A binder to this site on a bacterial anti-sigma factor antagonist had to cover a largely helical surface where leucine and isoleucine side chains lay among serines, glutamines, glutamates and a lysine. The chemical problem was to bury the greasy parts without leaving their polar neighbours cut off from both water and partners.

The target sequence was: MTYKITEEDNISTIFLDGEIDMDKTDEVKGVIFPVIDSGKNVALNLSNVQYMDSSGISVLIESHQKALEKGTKLVIKDVSKSVLKVIMMAKLEQILNLE

The starting nanobody was: QVQLVESGGGLVQAGGSLRLSCAASGRTFPFAWMGWYRQAPGKQRELVAAILGEGIPWYGDFVKGRFTISRGNAKNTVYLQMNSLSVEDTAVYYCAASDDFDFLAFILGGGGPNYWGQGTQVTVSS

Folding the sequences together gives this model.
């Protein structure tokens, strides 16, 4: 497991890092999806993520949808300037919960 | 094989409304998302609106509250209600769907949806 997970008050915080691209999406899903599927609320901390391409962004969207289907919450925290620019250019604030 | 069939296009006067419909055949389980693209002559195809599985909508900036995407009661059916149409909305409108959450890849220079309809012409006259 390459990503840190902390647990507090029924919220699992998953700390992503590095560049999240097509080569990483399966690994990232493999960490995020089981936590959502267990019925926990999830926070994704992106403070150390300096790059996401469309594949990485698609993982965020899919994670959001899975949480809704489970009736749980998913929040995206501490997005870097570069990733935030992509999110805002694509109007993803219409979908994602940014904090 | 999966086919997306659009209907509801046509000629309408500026200020008028049209409702586009799209139904998928050849498949009963849901797509990750369905949506509408458009292409005017000489322009690149652009995403108009998308709706994710449970009905979460996304709209392009040029929509400005004039269009509403919704799911139908039938599985894999979507509508686009288009109000306050202007001549700039004249285009071929394409239904699209995908098994991946990749609809934003089109905006970011990536790939596009897995499935496309044949398109329906919308013409807005002044």

However reasonable they seem, all structures and binding effects here were computed, and none was measured. Numbering ran sequentially along each chain, without an antibody scheme.

At the outset, Leu52, Ile56 and Trp58 of the binder's CDR2 gathered around target Ile95, and framework Asp61 paired with target Lys91. CDR3 supplied Phe101, Phe103, Leu104 and Leu108. Each design carried substitutions in the template, meaning the best nanobody so far.

The first design combined p.Phe101His and p.Leu108Glu, and predicted binding was essentially unchanged. Phe101 had lain against target Ile61, Glu62 and Gln65, with a backbone hydrogen bond to Ser58; histidine kept only Glu62. Glu108 gave up the leucine's contact with target Ser54. The lost contacts seemed dispensable here, and the starting template stayed.

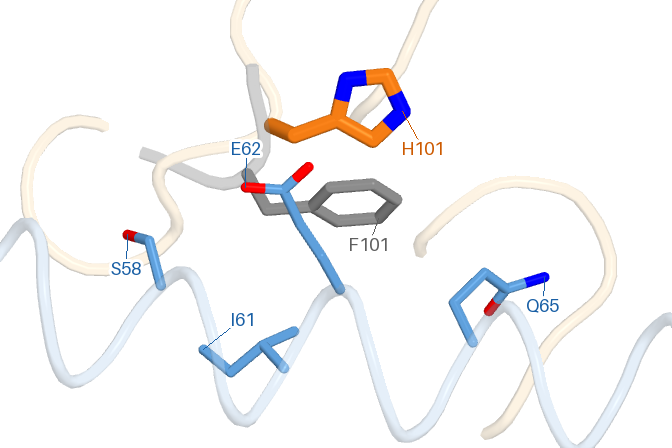
The p.Phe101His site is shown with the old side chain gray, the new one orange, and target Ser58, Ile61, Glu62 and Gln65 blue. Here and below, any dashes link polar atoms that lie close in one sampled model; the discussion ignores those that don't recur across predictions.

Removing the side chain with p.Phe101Gly also left the design level by the score. Glycine made no lasting contact, although binder Ile56 now reached target Gln65, perhaps in compensation. The substitution was not kept.

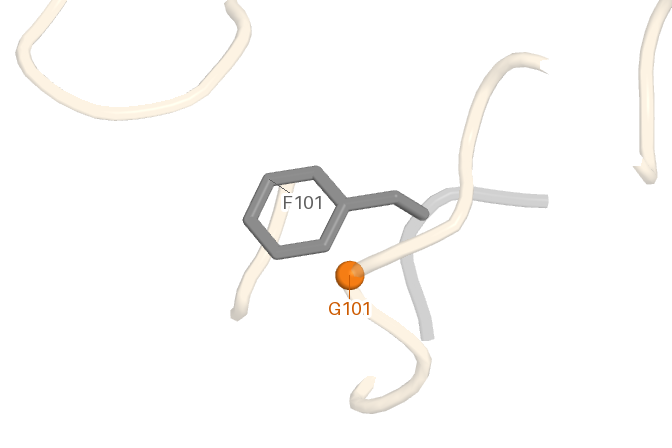
For p.Phe101Gly, the old binder is laid onto the new pose, with no target residue near enough to draw.

Together, p.Phe101Trp and p.Asp102Gly were predicted to diminish binding. Asp102 had only grazed target Ser58, and the variant could not be placed reliably. A bulkier ring or a looser loop could have been responsible.

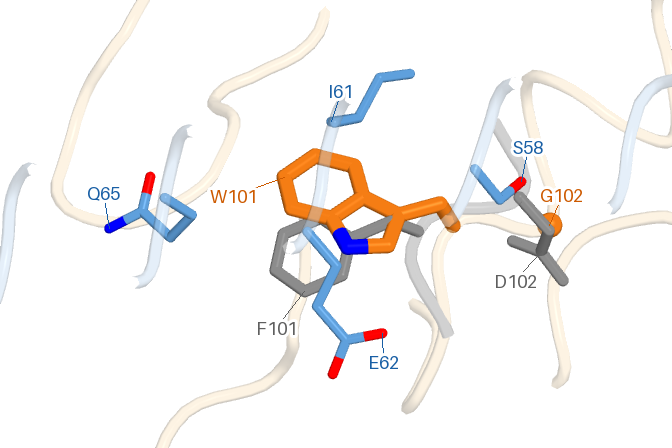
The p.Phe101Trp, p.Asp102Gly variant is laid onto the earlier pose beside target Ser58, Ile61, Glu62 and Gln65.

With p.Gly53Arg in CDR2, predicted binding was much stronger. Glycine had scarcely reached target Gln65, whereas arginine formed a salt bridge with target Glu69, and binder Glu54 settled against Gln65. Either charge pairing or a less flexible backbone could have helped. This became the template.

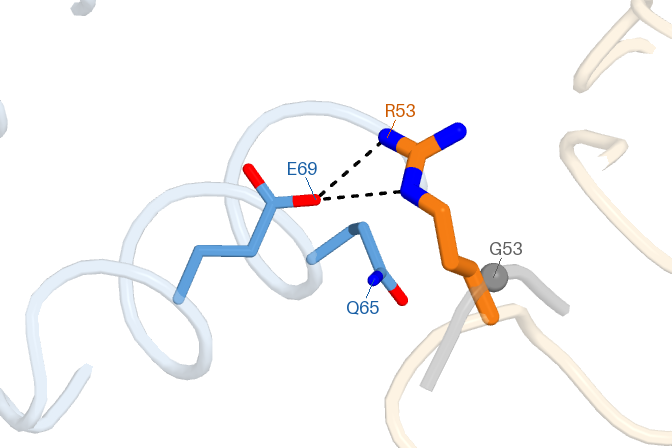
The p.Gly53Arg site is shown with target Gln65 and Glu69.

On this template, p.Phe101Gly was far inferior by the score. The ring's contacts with target Ser58, Ile61, Glu62 and Gln65 vanished, and binder Trp58 lost a hydrogen bond to the backbone of target Lys91. The ring's value apparently depended on the surrounding interface.

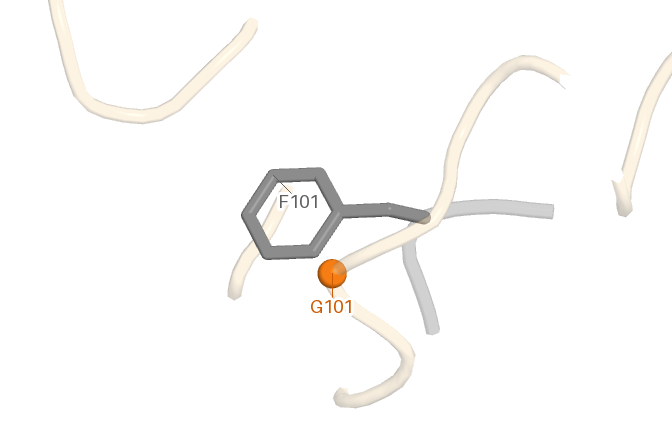
The old binder is superposed on the p.Phe101Gly pose, with no target residue within drawing range.

The p.Arg53Thr design was expected to bind about as well as the template. Threonine lost the salt bridge to target Glu69 and only brushed Gln65, which binder Leu52 now contacted. This suggested that the earlier gain owed more to replacing glycine than to adding charge. Arg53 was retained.

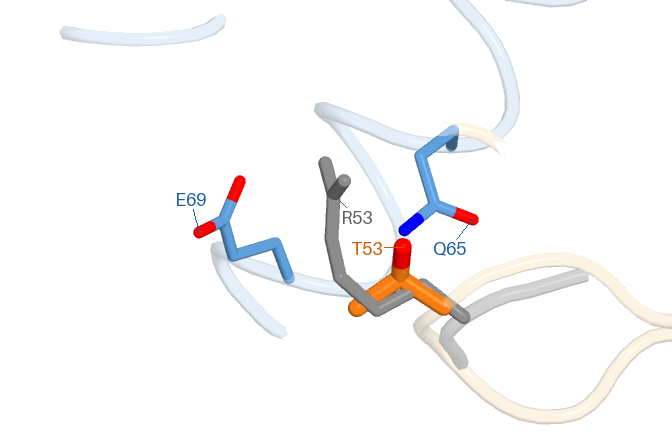
Target Gln65 and Glu69 are drawn beside p.Arg53Thr.

In CDR3, p.Phe103Arg with p.Leu104Gln was predicted to diminish binding sharply. Phe103 had rested on target Ile61, Leu92 and Ile95, and Leu104 on target Ser54 and Val86. No dependable pose emerged, plausibly because polar groups were costly to bury on this mostly hydrophobic patch, though the two effects could not be separated.

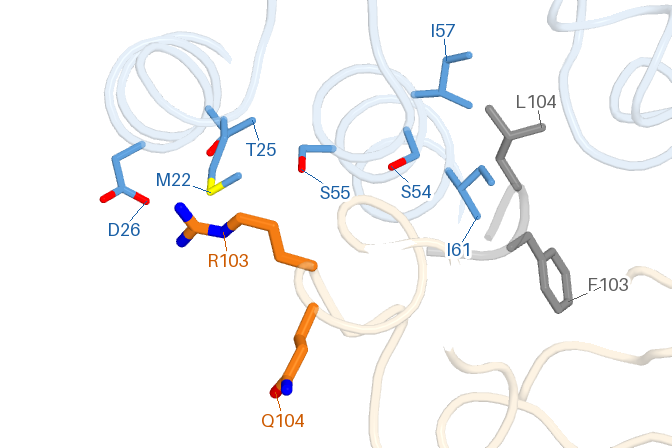
The p.Phe103Arg, p.Leu104Gln variant is laid onto the earlier pose, with target residues including Ser54, Ile57 and Ile61.

Alone, p.Phe103Val gave weaker predicted binding. Valine held none of the ring's contacts with target Ile61, Leu92 and Ile95, so hydrophobicity without sufficient reach appeared inadequate.

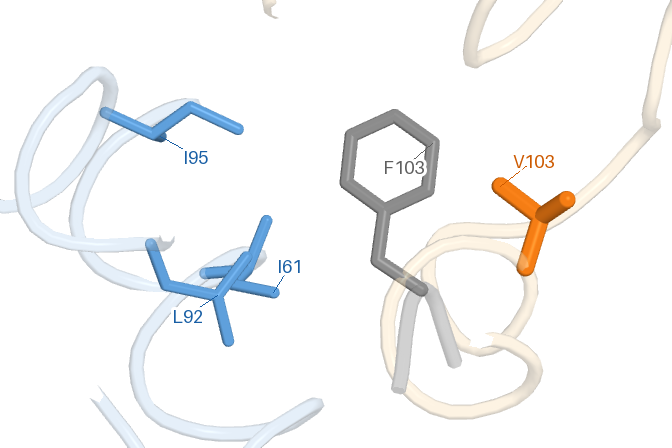
The p.Phe103Val site is shown with target Ile61, Leu92 and Ile95.

The design carrying p.Glu54Ala and p.Asn114Ala was superior by the score. Binder Glu54 had held a negative charge close to target Glu69. Alanine removed it while staying against target Gln65 and Leu68, and the backbones of binder residues 53 and 54 both gained hydrogen bonds to Gln65. Binder position 114 had no persistent contact before or after, so relief of repulsion was the likelier, though unisolated, cause. Both substitutions entered the template.

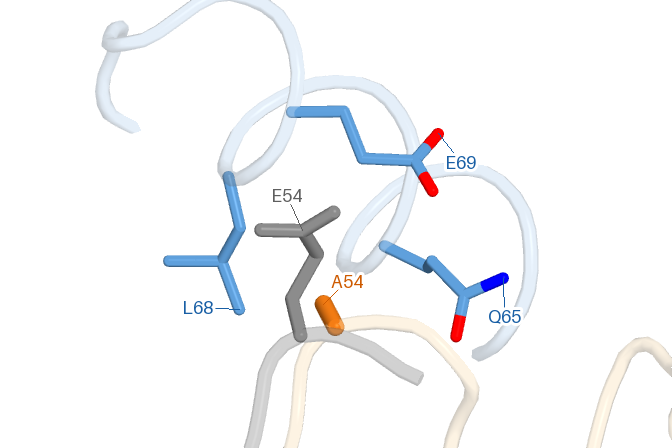
The p.Glu54Ala site is shown with target Gln65, Leu68 and Glu69.

The p.Trp58Gln design was expected to be a much weaker binder. Tryptophan had hydrogen-bonded to the backbone of target Ala90 and Lys91 while covering Lys91, Gln94 and Ile95. The variant had no trustworthy placement; glutamine could donate hydrogen bonds too, but presumably could not replace the broad indole face.

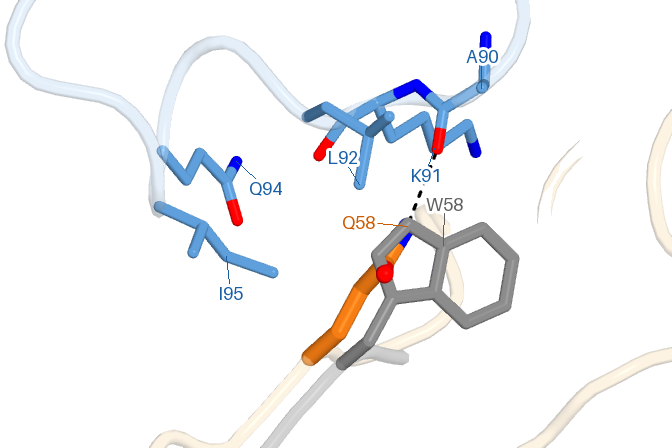
Target Ala90, Lys91, Leu92, Gln94 and Ile95 are drawn around p.Trp58Gln.

Predicted binding hardly moved with p.Asp102Leu. Aspartate had skimmed target Ser58, and leucine only skimmed target Ser54, Ser55 and Ser58, which probably offered it little to bury. Asp102 stayed.

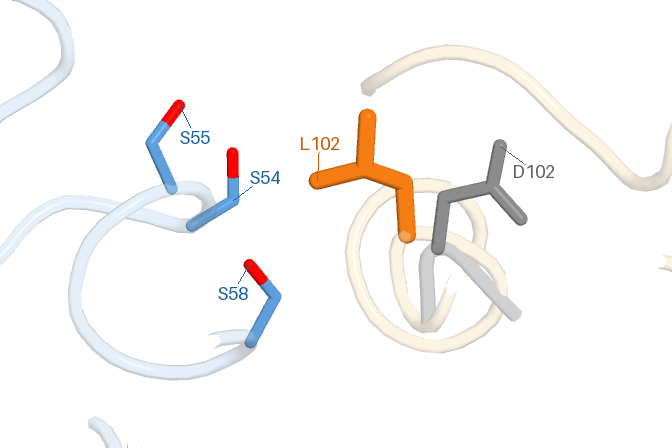
The p.Asp102Leu site is shown with target Ser54, Ser55 and Ser58.

In CDR2, p.Tyr59Gly was far inferior by the score. The backbone hydrogen bond to target Gln94 survived, so the direct contact did not explain the result. Binder Phe103 came away from target Ile61 and Ile95, and binder Asp61 lost its packing against target Lys91, hinting that tyrosine supported the shape of the binding surface.

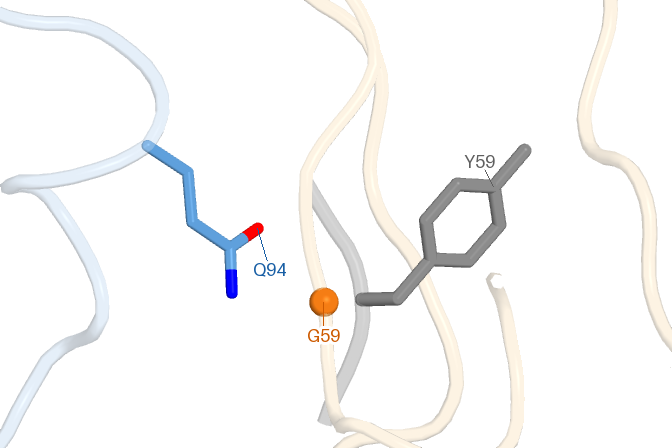
Target Gln94 is drawn beside p.Tyr59Gly.

Predicted binding was much weaker with p.Ala54Arg. Arginine reached target Glu69 without forming a salt bridge and lost Leu68, while both backbone hydrogen bonds to target Gln65 disappeared. Its bulk seemingly prevented the loop's close approach, despite the complementary charge.

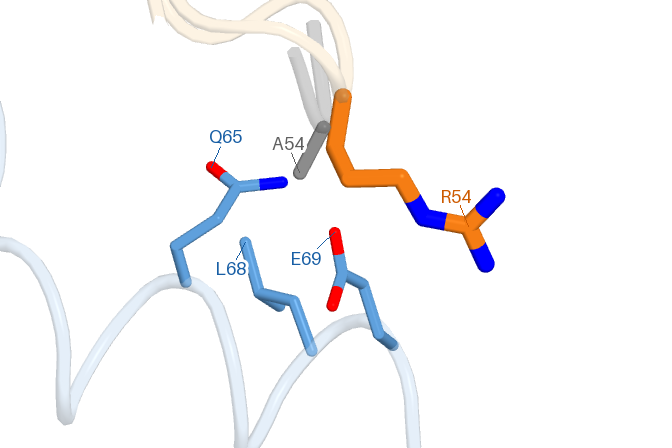
The p.Ala54Arg site is shown with target Gln65, Leu68 and Glu69.

Applied to the Ala54 template, p.Phe101Gly was predicted to diminish binding. Packing across target Ser58, Ile61, Glu62 and Gln65 shrank to a glancing touch on Ser58. A new salt bridge from binder Arg53 to target Glu62 apparently did not make up the loss.

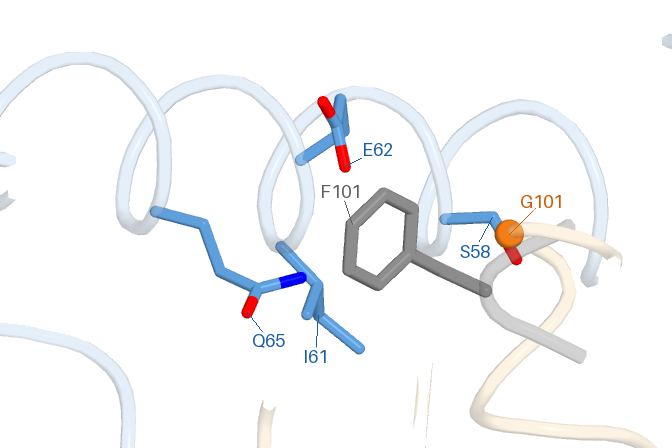
Target Ser58, Ile61, Glu62 and Gln65 are drawn around p.Phe101Gly.

The p.Leu108Ile design was on a par with the template by the score. Isoleucine kept target Ser54 and Ile57 but released Val86 and Ala90, and binder Ile107 picked up Ala90. This looked like an even exchange, and Leu108 remained.

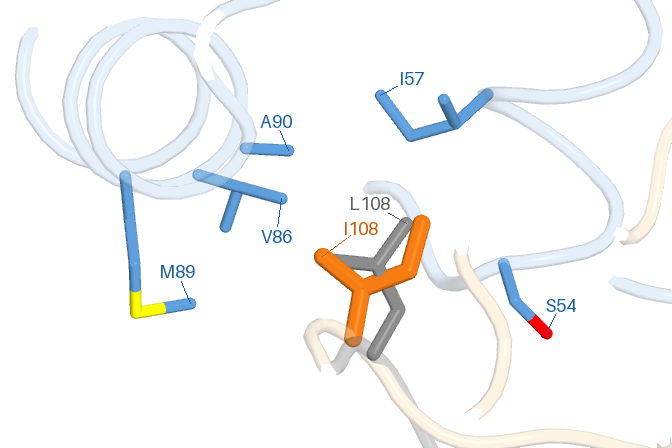
The p.Leu108Ile site is shown with target Ser54, Ile57, Val86, Met89 and Ala90.

Combining p.Trp58Asp and p.Leu108Gln made predicted binding far weaker. The binder could not be positioned with confidence once polar groups replaced the indole by target Lys91 and the leucine by target Ile57 and Val86. Given the earlier glutamine variant at position 58, losing tryptophan might have sufficed.

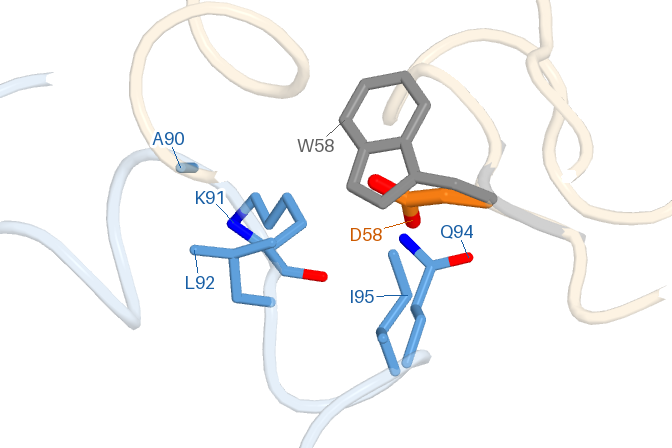
The variant is laid onto the earlier pose to show p.Trp58Asp with target Ala90, Lys91, Leu92, Gln94 and Ile95.

The p.Ala54Tyr design was inferior by the score. Tyrosine gained a hydrogen bond to target Glu69 but surrendered the contact with Leu68 and the backbone bond to Gln65. As with glutamate and arginine, a larger side chain seemed to fit less well than alanine.

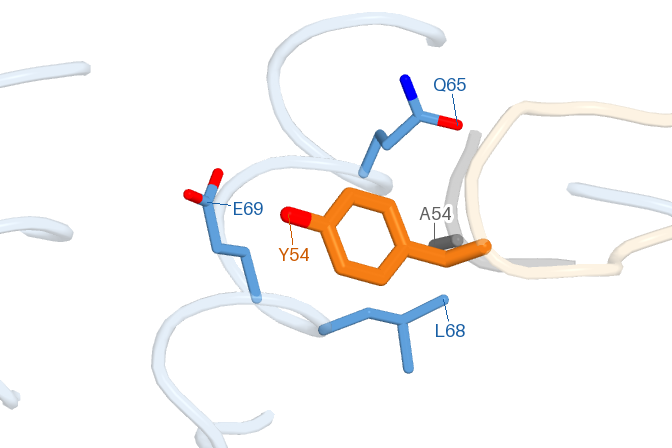
Target Gln65, Leu68 and Glu69 are drawn beside p.Ala54Tyr.

Nearby, p.Leu52Phe was predicted to boost binding. Phenylalanine kept the leucine's contacts with target Ile61 and Ile95 and added Gln65, probably filling the space between them more completely. Binder Asp102 gained a hydrogen bond to target Ser54, although binder Phe101 lost its own to target Ser58. The substitution was carried forward.

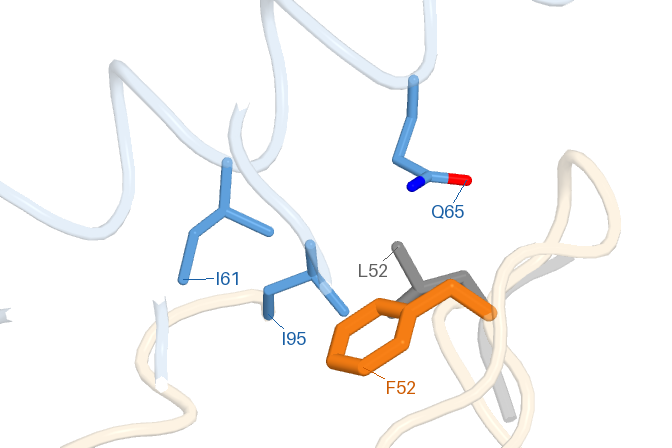
The p.Leu52Phe site is shown with target Ile61, Gln65 and Ile95.

With p.Trp33Ala and p.Phe101Gly, the nanobody was expected to be a far weaker binder. Gly101 made a backbone hydrogen bond to target Ser58 but lacked the ring's contacts with Glu62 and Gln65, and binder Ala54 lost its bond to Gln65. Position 33 in CDR1 held no stable target contact in either form, so any contribution from it was probably indirect.

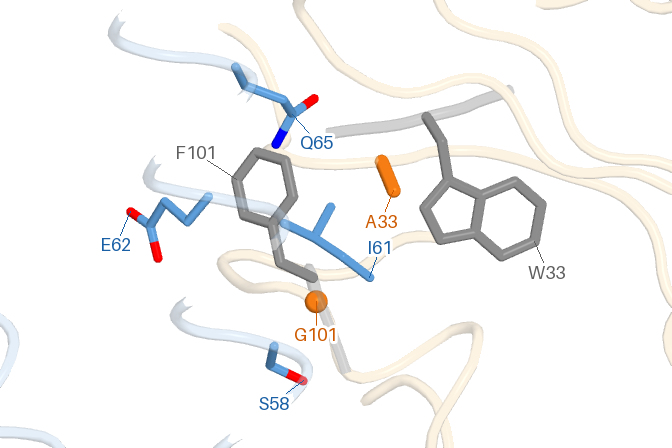
The p.Phe101Gly and p.Trp33Ala sites are shown with target Ser58, Ile61, Glu62 and Gln65.

The best design overall carried p.Leu52Phe, p.Gly53Arg, p.Glu54Ala and p.Asn114Ala. It was far superior to the start by the score, and its interface was modelled with confidence.

Its sequence was: QVQLVESGGGLVQAGGSLRLSCAASGRTFPFAWMGWYRQAPGKQRELVAAIFRAGIPWYGDFVKGRFTISRGNAKNTVYLQMNSLSVEDTAVYYCAASDDFDFLAFILGGGGPAYWGQGTQVTVSS

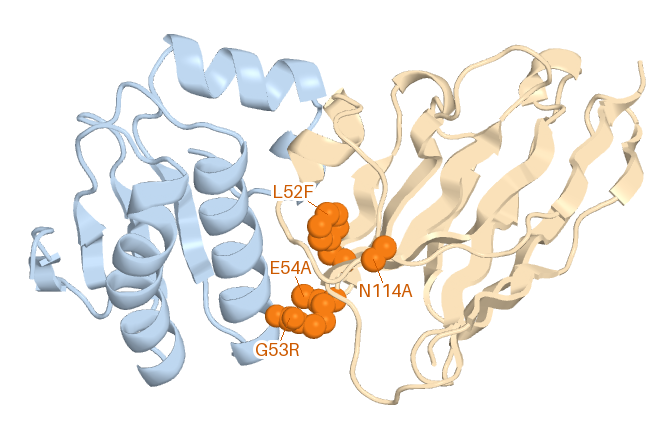
The whole final complex is shown with the target pale blue, the binder pale orange, and side chains that differ from the start as orange spheres.

The predictions favored an interface built on the binder's CDR2: phenylalanine at 52 spanning target Ile61, Gln65 and Ile95; arginine or threonine over glycine at 53; and a small, uncharged residue at 54 that let the backbone approach target Gln65. They also favored Trp58 against the target's Ala90–Lys91 backbone and Tyr59, apparently as structural support.

In CDR3, they favored Phe101 once Arg53 was present, and a large hydrophobic residue at 103, although that ring was not among the final model's steady contacts. Position 102 tolerated leucine, and 108 tolerated isoleucine. The choices predicted to be worth avoiding were acidic or bulky residues at 54, small polar replacements for Trp58, glycine at 59 or, in the improved templates, at 101, and polar side chains at 103 and 104 together.